# Editing an antibody Fv against a DUF5678 domain-containing protein

The target, a DUF5678 domain-containing protein: MEKEISEKELEELDKETELDEEWLSEHFDELAREHPGEHAAVIDRKPVAFGRDFSEAYNKAKRKFPDRAPLMTYIPKKGDELLLV

The starting heavy chain (HC) and light chain (LC), each numbered sequentially: VH: EVQLQESGPSLVKPSQTLSLTCSVTGDSITSNSWSWIRKFPGNKLEYMGYIYKNGFTYYHPSLKSRISITRDTSKNQHYLQLSSVTTEDTATYYCANRRGEYWGEGTLVTVSA VL: DIVLTQSPATLSVTPGDSVSLSCRASQSIGRNLHWYQQKSHESPRLLIKYVNLRESGIPSRFSGSGSGTDFTLSINSVETEDFGMYFCQQSEFLPKTFGGGTKLEIK

All structures and binding effects here were predicted from modelled interfaces, not measured.

## Candidate 1: LC V51R

LC V51, in CDR-L2, had no stable contact with the target. As a result of V51R, predicted affinity was neither gained nor lost, and the starting design remained the current lead. The arginine formed a salt bridge with target E2, as did LC R31. Charge pairs on an exposed terminal loop may add little, since water competes for them.

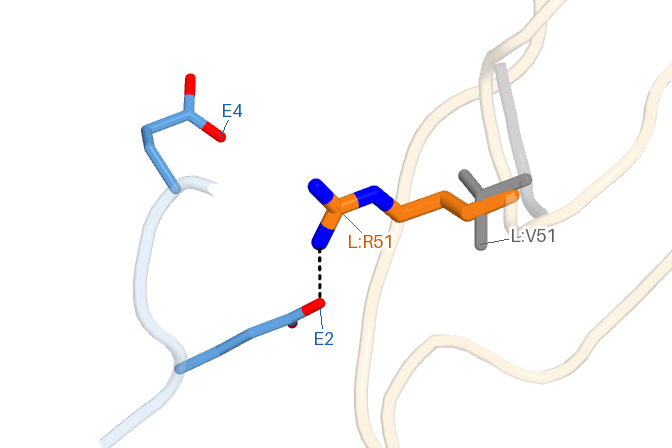
LC V51R near target E2 and E4, with the old side chain gray, the new one orange and target residues blue. Dashes in these pictures mark polar contacts in a single prediction; only those that persist from model to model count as bonds in the text.

## Candidate 2: HC Y52L and T57N

In CDR-H2, HC Y52 hydrogen-bonded to target E21 and packed against E21, E22 and S25, while HC T57 grazed S25. Predicted binding after these edits was much reduced. Leucine still lay against E21 and E22 but lost the hydrogen bond and the S25 contact. New hydrogen bonds, from the HC N57 backbone to target S25 and from HC Y50 to target E21, did not compensate. Losing the tyrosine was a plausible cause, though neither edit was tested alone.

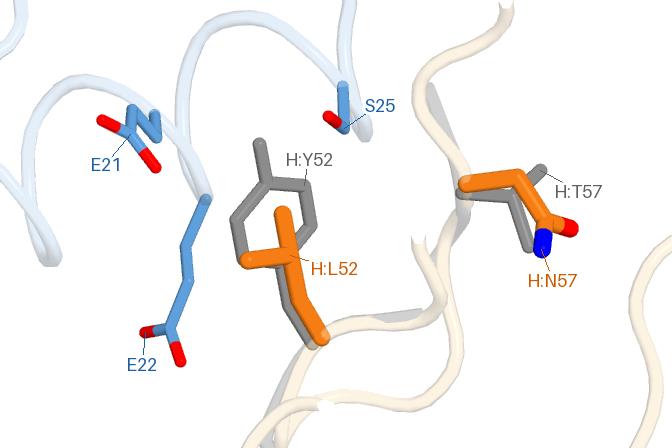
HC Y52L and T57N beside target E21, E22 and S25.

## Candidate 3: LC E92W

LC E92, in CDR-L3, only brushed target residues A69 through M72. E92W yielded a looser predicted binder than the current lead. Tryptophan packed against target A69 and hydrogen-bonded to the P70 backbone, so the contacts did not explain the decline. Its rigid bulk may have fitted poorly.

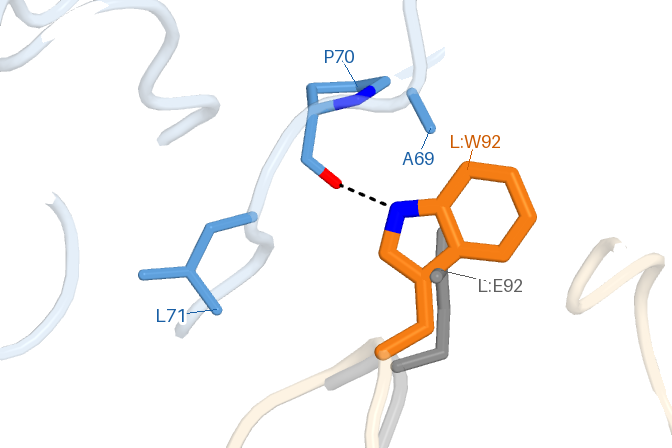
LC E92W with target A69, P70 and L71.

## Candidate 4: LC K49M and L94Y

LC framework residue K49 formed a salt bridge with target E7. LC L94, in CDR-L3, packed against target E21 and L71 and paired backbone to backbone with M72. With these edits, predicted affinity was lost. Tyrosine added a hydrogen bond to target E21, packing on T73 and backbone pairing with Y74, but methionine made no lasting contact, and LC L53 also left target E7. Losses at E7 may have outweighed the gains, although the edits could not be separated.

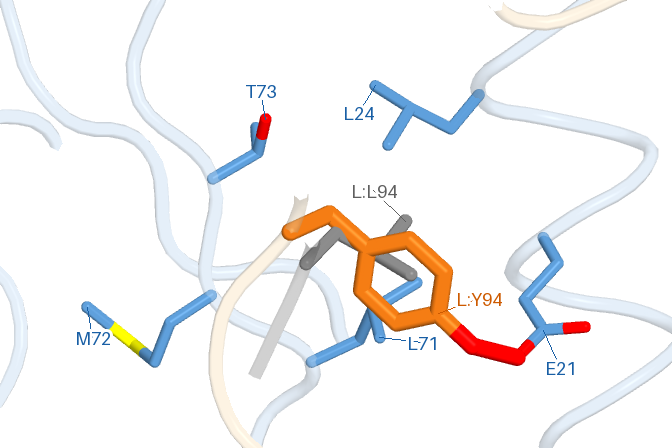
LC L94Y among target E21, L24, L71, M72 and T73.

## Candidate 5: HC S33K and N54K

HC S33, in CDR-H1, hydrogen-bonded to target E18, and HC N54, in CDR-H2, rested against target E22. Predicted binding after the pair of edits fell steeply. The complex could not be modelled with confidence, leaving no new contacts to read. Lysines might seem to suit an acidic helix, but a matching charge helps only where the side chain fits.

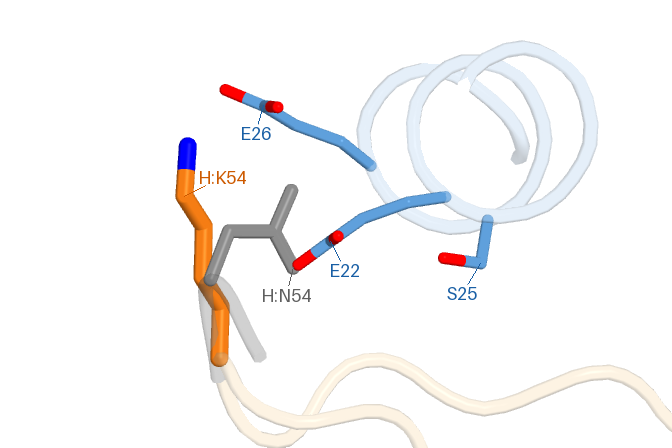
HC N54K near target E22, S25 and E26.

## Candidate 6: HC R98G

HC R98, in CDR-H3, formed salt bridges with target D14 and E21 and lay against E18. R98G gave a weaker predicted binder. Glycine offered no persistent contact, and neighbouring links also went: HC S33 and K53 lost their bonds to target E18, and HC R99 its salt bridge to D14. The arginine probably anchored a wider polar network along this helix.

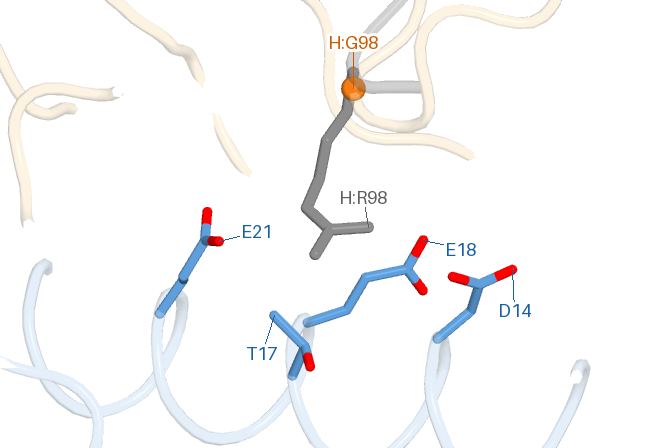
HC R98G facing target D14, T17, E18 and E21.

## Candidate 7: HC R98M and LC F93L

HC R98 bridged target D14 and E21, while LC F93, in CDR-L3, packed against target F54 and M72. As a result of these edits, predicted affinity dropped sharply. No reliable binding arrangement emerged. Removing the arginine's charge was the likely liability, given the glycine result, but the leucine's share was unknown.

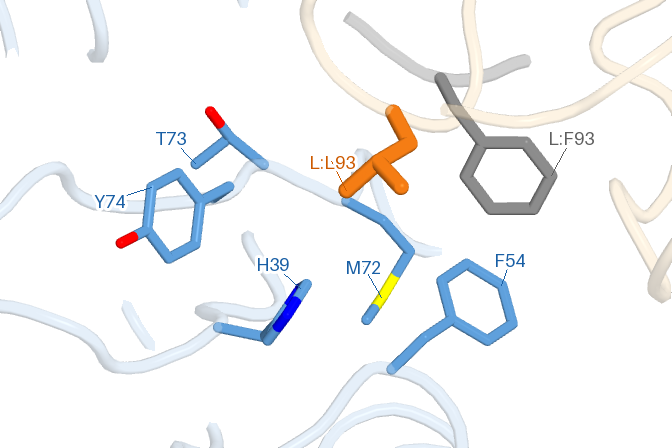
LC F93L with target H39, F54, M72, T73 and Y74.

## Candidate 8: LC Y50R

LC Y50, in CDR-L2, packed against target L10 and hydrogen-bonded to D14. Binding after Y50R was predicted to be far weaker. The variant's placement on the target was uncertain. Arginine could in principle pair with D14, but it may have been a poor substitute for an aromatic ring beside the nonpolar L10.

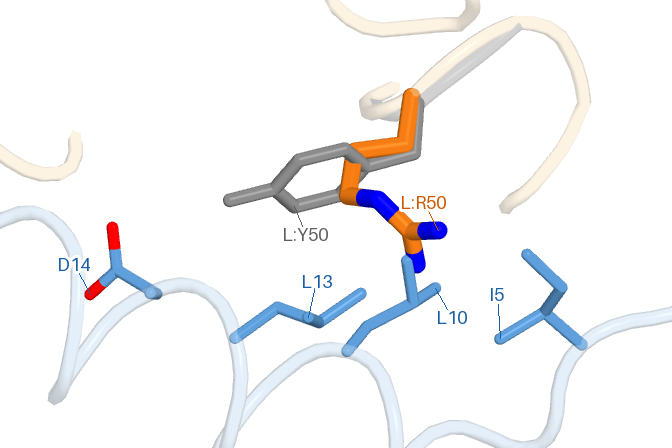
LC Y50R laid onto the earlier design's pose, near target I5, L10, L13 and D14.

## Candidate 9: HC Y58S and LC Y50L

HC Y58, in CDR-H2, packed against target F28, and LC Y50 touched target L10 and D14. Together, Y58S and Y50L yielded a looser predicted binder. Serine no longer reached F28, while leucine kept L10 but lost D14. The salt bridge from LC K49 to target E7 also disappeared. Either missing ring could have contributed.

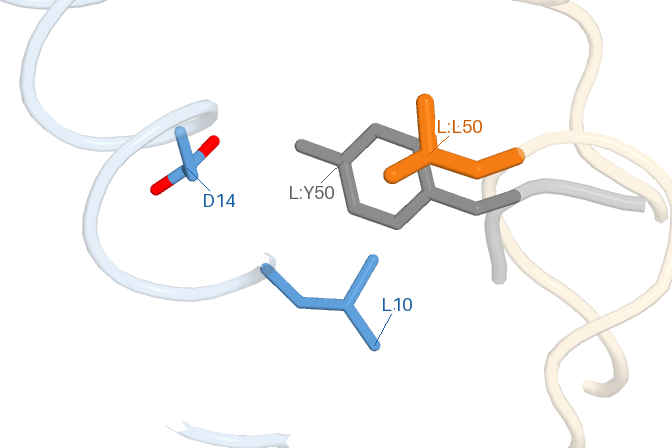
LC Y50L beside target L10 and D14.

## Candidate 10: LC Y50L

Here the tyrosine spanning target L10 and D14 was the only residue replaced. With Y50L alone, predicted affinity declined. Leucine again packed against L10 without bonding to D14. Taken with the arginine variant, this suggested that the site preferred a flat nonpolar surface with a polar tip.

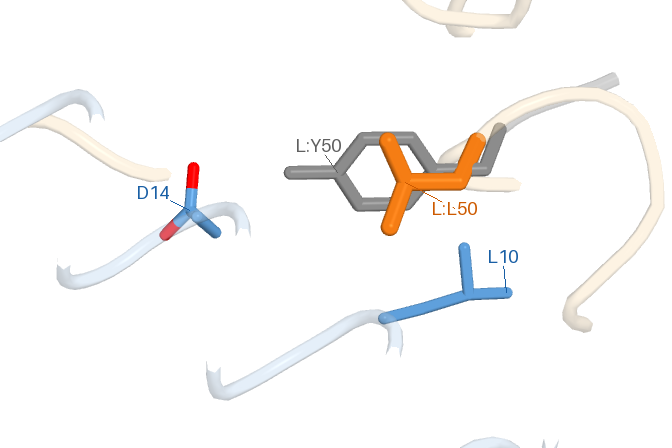
LC Y50L as a single edit, with target L10 and D14.

## Candidate 11: HC T57P and LC N52Y

HC T57 lightly touched target S25, and LC N52, in CDR-L2, had no regular partner on the target. Predicted binding after these edits improved, and this candidate became the current lead.

The new LC tyrosine hydrogen-bonded to the backbone of target I5, while proline still only skimmed S25. HC Y58 gained a hydrogen bond to target T73 and HC K64 reached target E81, although LC Y50 lost its bond to D14 and LC L53 left L10. The tyrosine's longer reach, a stiffer CDR-H2 from proline, or both may have helped.

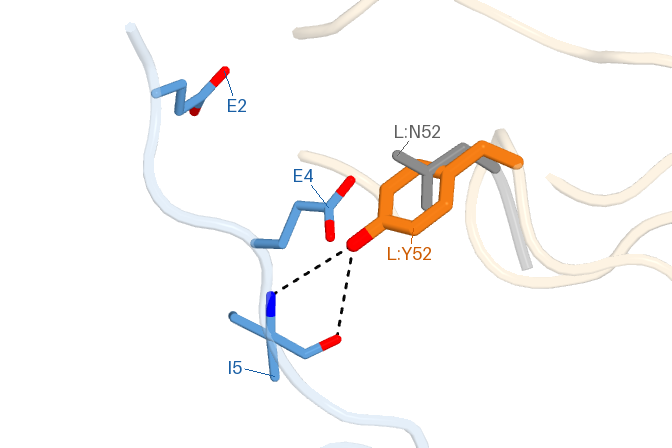
LC N52Y near target E2, E4 and I5.

## Candidate 12: HC R98M

In the new lead, HC R98 still paired with target D14 and E21 and packed against E18. R98M yielded a far looser predicted binder. Methionine made only glancing contact with E21, and HC S33 lost its bond to E18. Since a long neutral side chain could not stand in for arginine, the charged group was probably what this site needed.

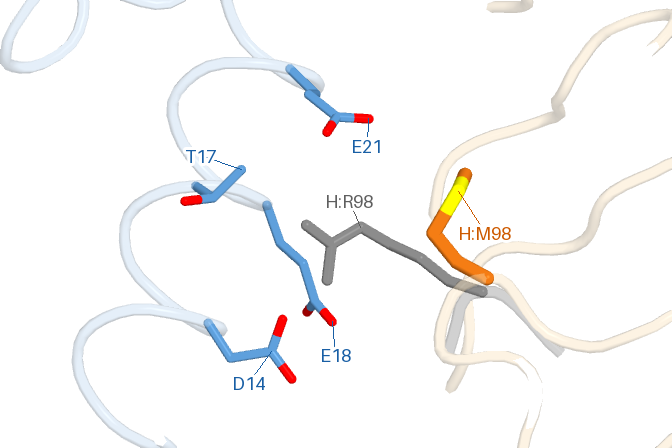
HC R98M facing target D14, T17, E18 and E21.

## Candidate 13: HC R99N

The adjacent CDR-H3 residue, HC R99, formed a salt bridge with target D14. As a result of R99N, predicted affinity stayed about level, and the current lead kept its arginine. Asparagine hydrogen-bonded to D14 instead. A neutral polar partner apparently sufficed here, perhaps because HC R98 already supplied a countercharge.

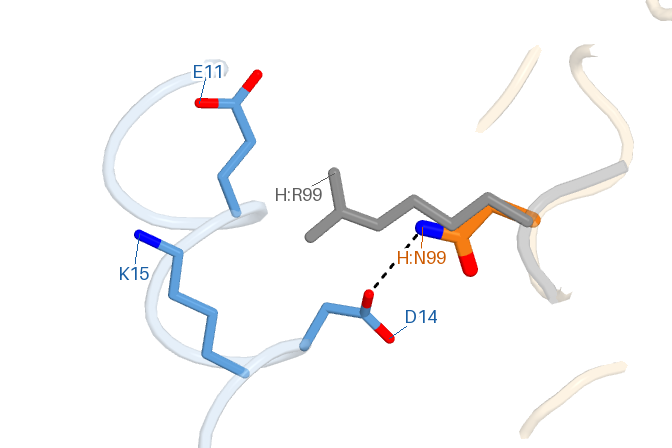
HC R99N near target E11, D14 and K15.

## Candidate 14: HC S33K

HC S33 hydrogen-bonded to target E18, close to where HC K53 and R98 also met that residue. Predicted binding after S33K was greatly reduced. As with the earlier double lysine candidate, no dependable complex emerged. S33K was therefore harmful by itself, possibly because it crowded a long cation into a space suited to serine.

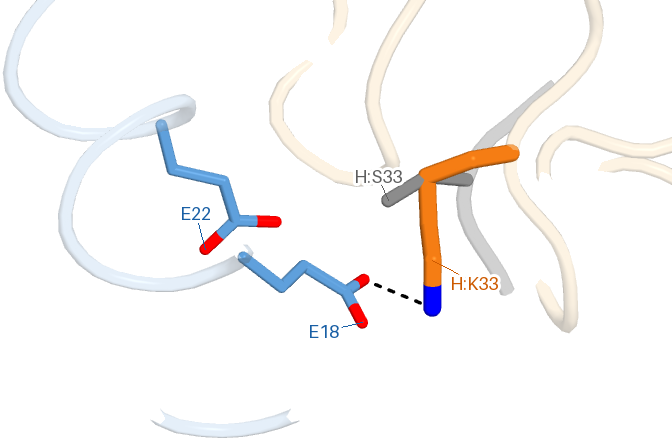
HC S33K beside target E18 and E22.

## Candidate 15: HC R98A and LC L94M

HC R98 held target D14 and E21, and LC L94 lay against target L71 and paired with the M72 backbone. R98A with L94M produced a much weaker predicted binder. Its position on the target could not be settled. The result fitted the other losses of HC R98 and revealed little about L94M itself.

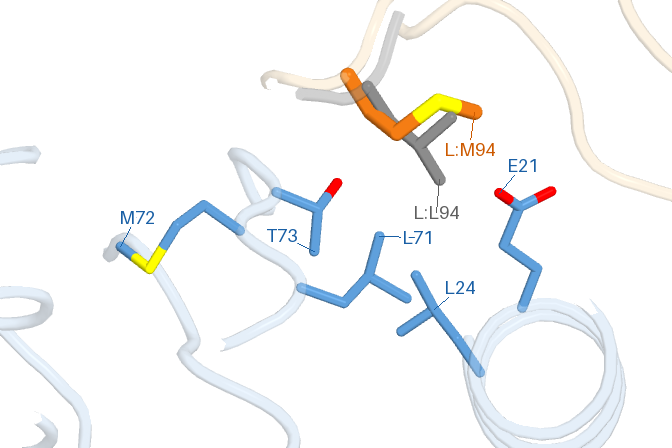
LC L94M laid onto the earlier design's pose, among target E21, L24, L71, M72 and T73.

## Candidate 16: LC F93M

LC F93 packed against target F54 and M72. As a result of F93M, predicted affinity was gained, and the edit joined the current lead.

Methionine kept those partners and also reached target H39, T73 and Y74. LC I2 met target F54 and LC Y50 regained its bond to D14, while the recent HC contacts with T73 and E81 lapsed and LC L94 left L71. A flexible, unbranched chain probably followed this surface better than the rigid ring had.

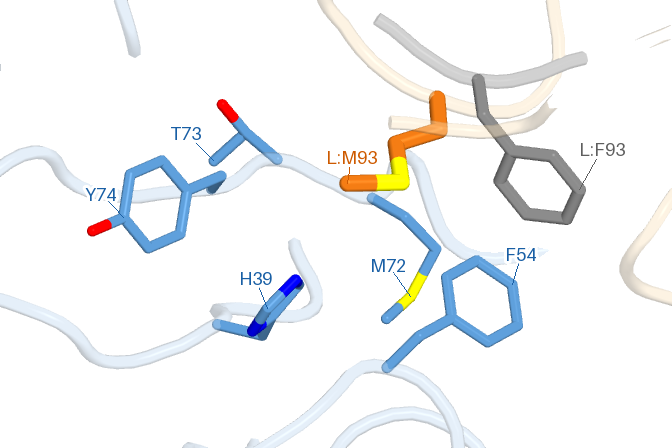
LC F93M among target H39, F54, M72, T73 and Y74.

## Candidate 17: LC E92M

By now LC E92 packed against target F54 and M72 and paired with the M72 backbone. Predicted binding after E92M was stronger, making this candidate the current lead.

Methionine preserved those contacts and added target Y58. The LC L94 backbone bonded to target T73 and LC K96 recovered its starting salt bridge with target E21, though LC M93 left Y74. Removing a charge from a nonpolar patch probably helped. The earlier tryptophan result, albeit on a different background, suggested that shape mattered too.

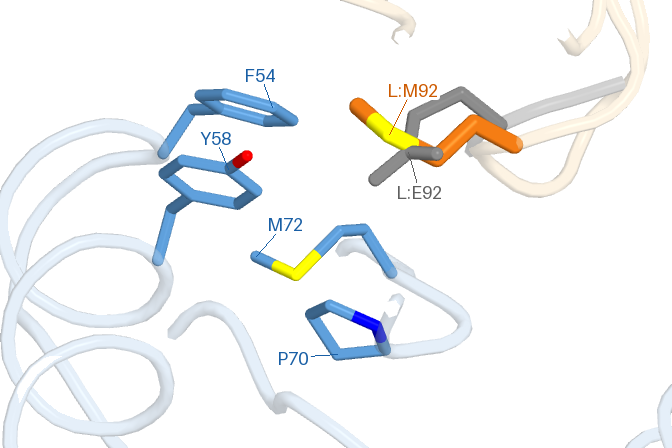
LC E92M with target F54, Y58, P70 and M72.

## The resulting design

The best design carried HC T57P with LC N52Y, E92M and F93M. It was predicted to bind far better than the start, with a confidently modelled interface.

Its sequence: VH: EVQLQESGPSLVKPSQTLSLTCSVTGDSITSNSWSWIRKFPGNKLEYMGYIYKNGFPYYHPSLKSRISITRDTSKNQHYLQLSSVTTEDTATYYCANRRGEYWGEGTLVTVSA VL: DIVLTQSPATLSVTPGDSVSLSCRASQSIGRNLHWYQQKSHESPRLLIKYVYLRESGIPSRFSGSGSGTDFTLSINSVETEDFGMYFCQQSMMLPKTFGGGTKLEIK

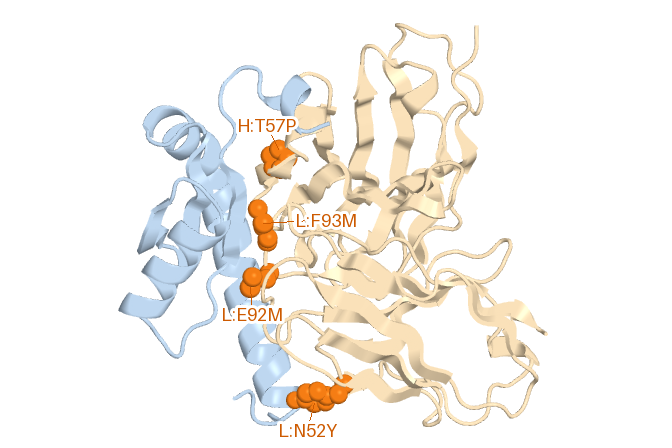
The whole final complex, with the target pale blue, the binder pale orange and side chains that differ from the start as orange spheres.

## What this target wants from a binder

Along the acidic helix bearing target D14, E18 and E21, the predictions favored precisely placed polar partners: arginine at HC 98, a small serine at HC 33, and either arginine or asparagine at HC 99. Tyrosine suited LC 50, between target L10 and D14. HC Y52, HC Y58, LC K49 and LC L94 also carried the interface, but were changed only in pairs.

Around target F54, Y58 and M72, the predictions favored flexible, nonpolar methionines at LC 92 and 93, with CDR-L3 backbone pairing to M72 preserved. Tyrosine at LC 52 and proline at HC 57 were favored as a pair.

The predictions argued against removing HC R98, placing tryptophan at LC 92, or using leucine at LC 50. They also discouraged adding positive charge merely because the target is acidic: it gave no clear benefit at LC 51 and cost heavily at HC 33 and LC 50.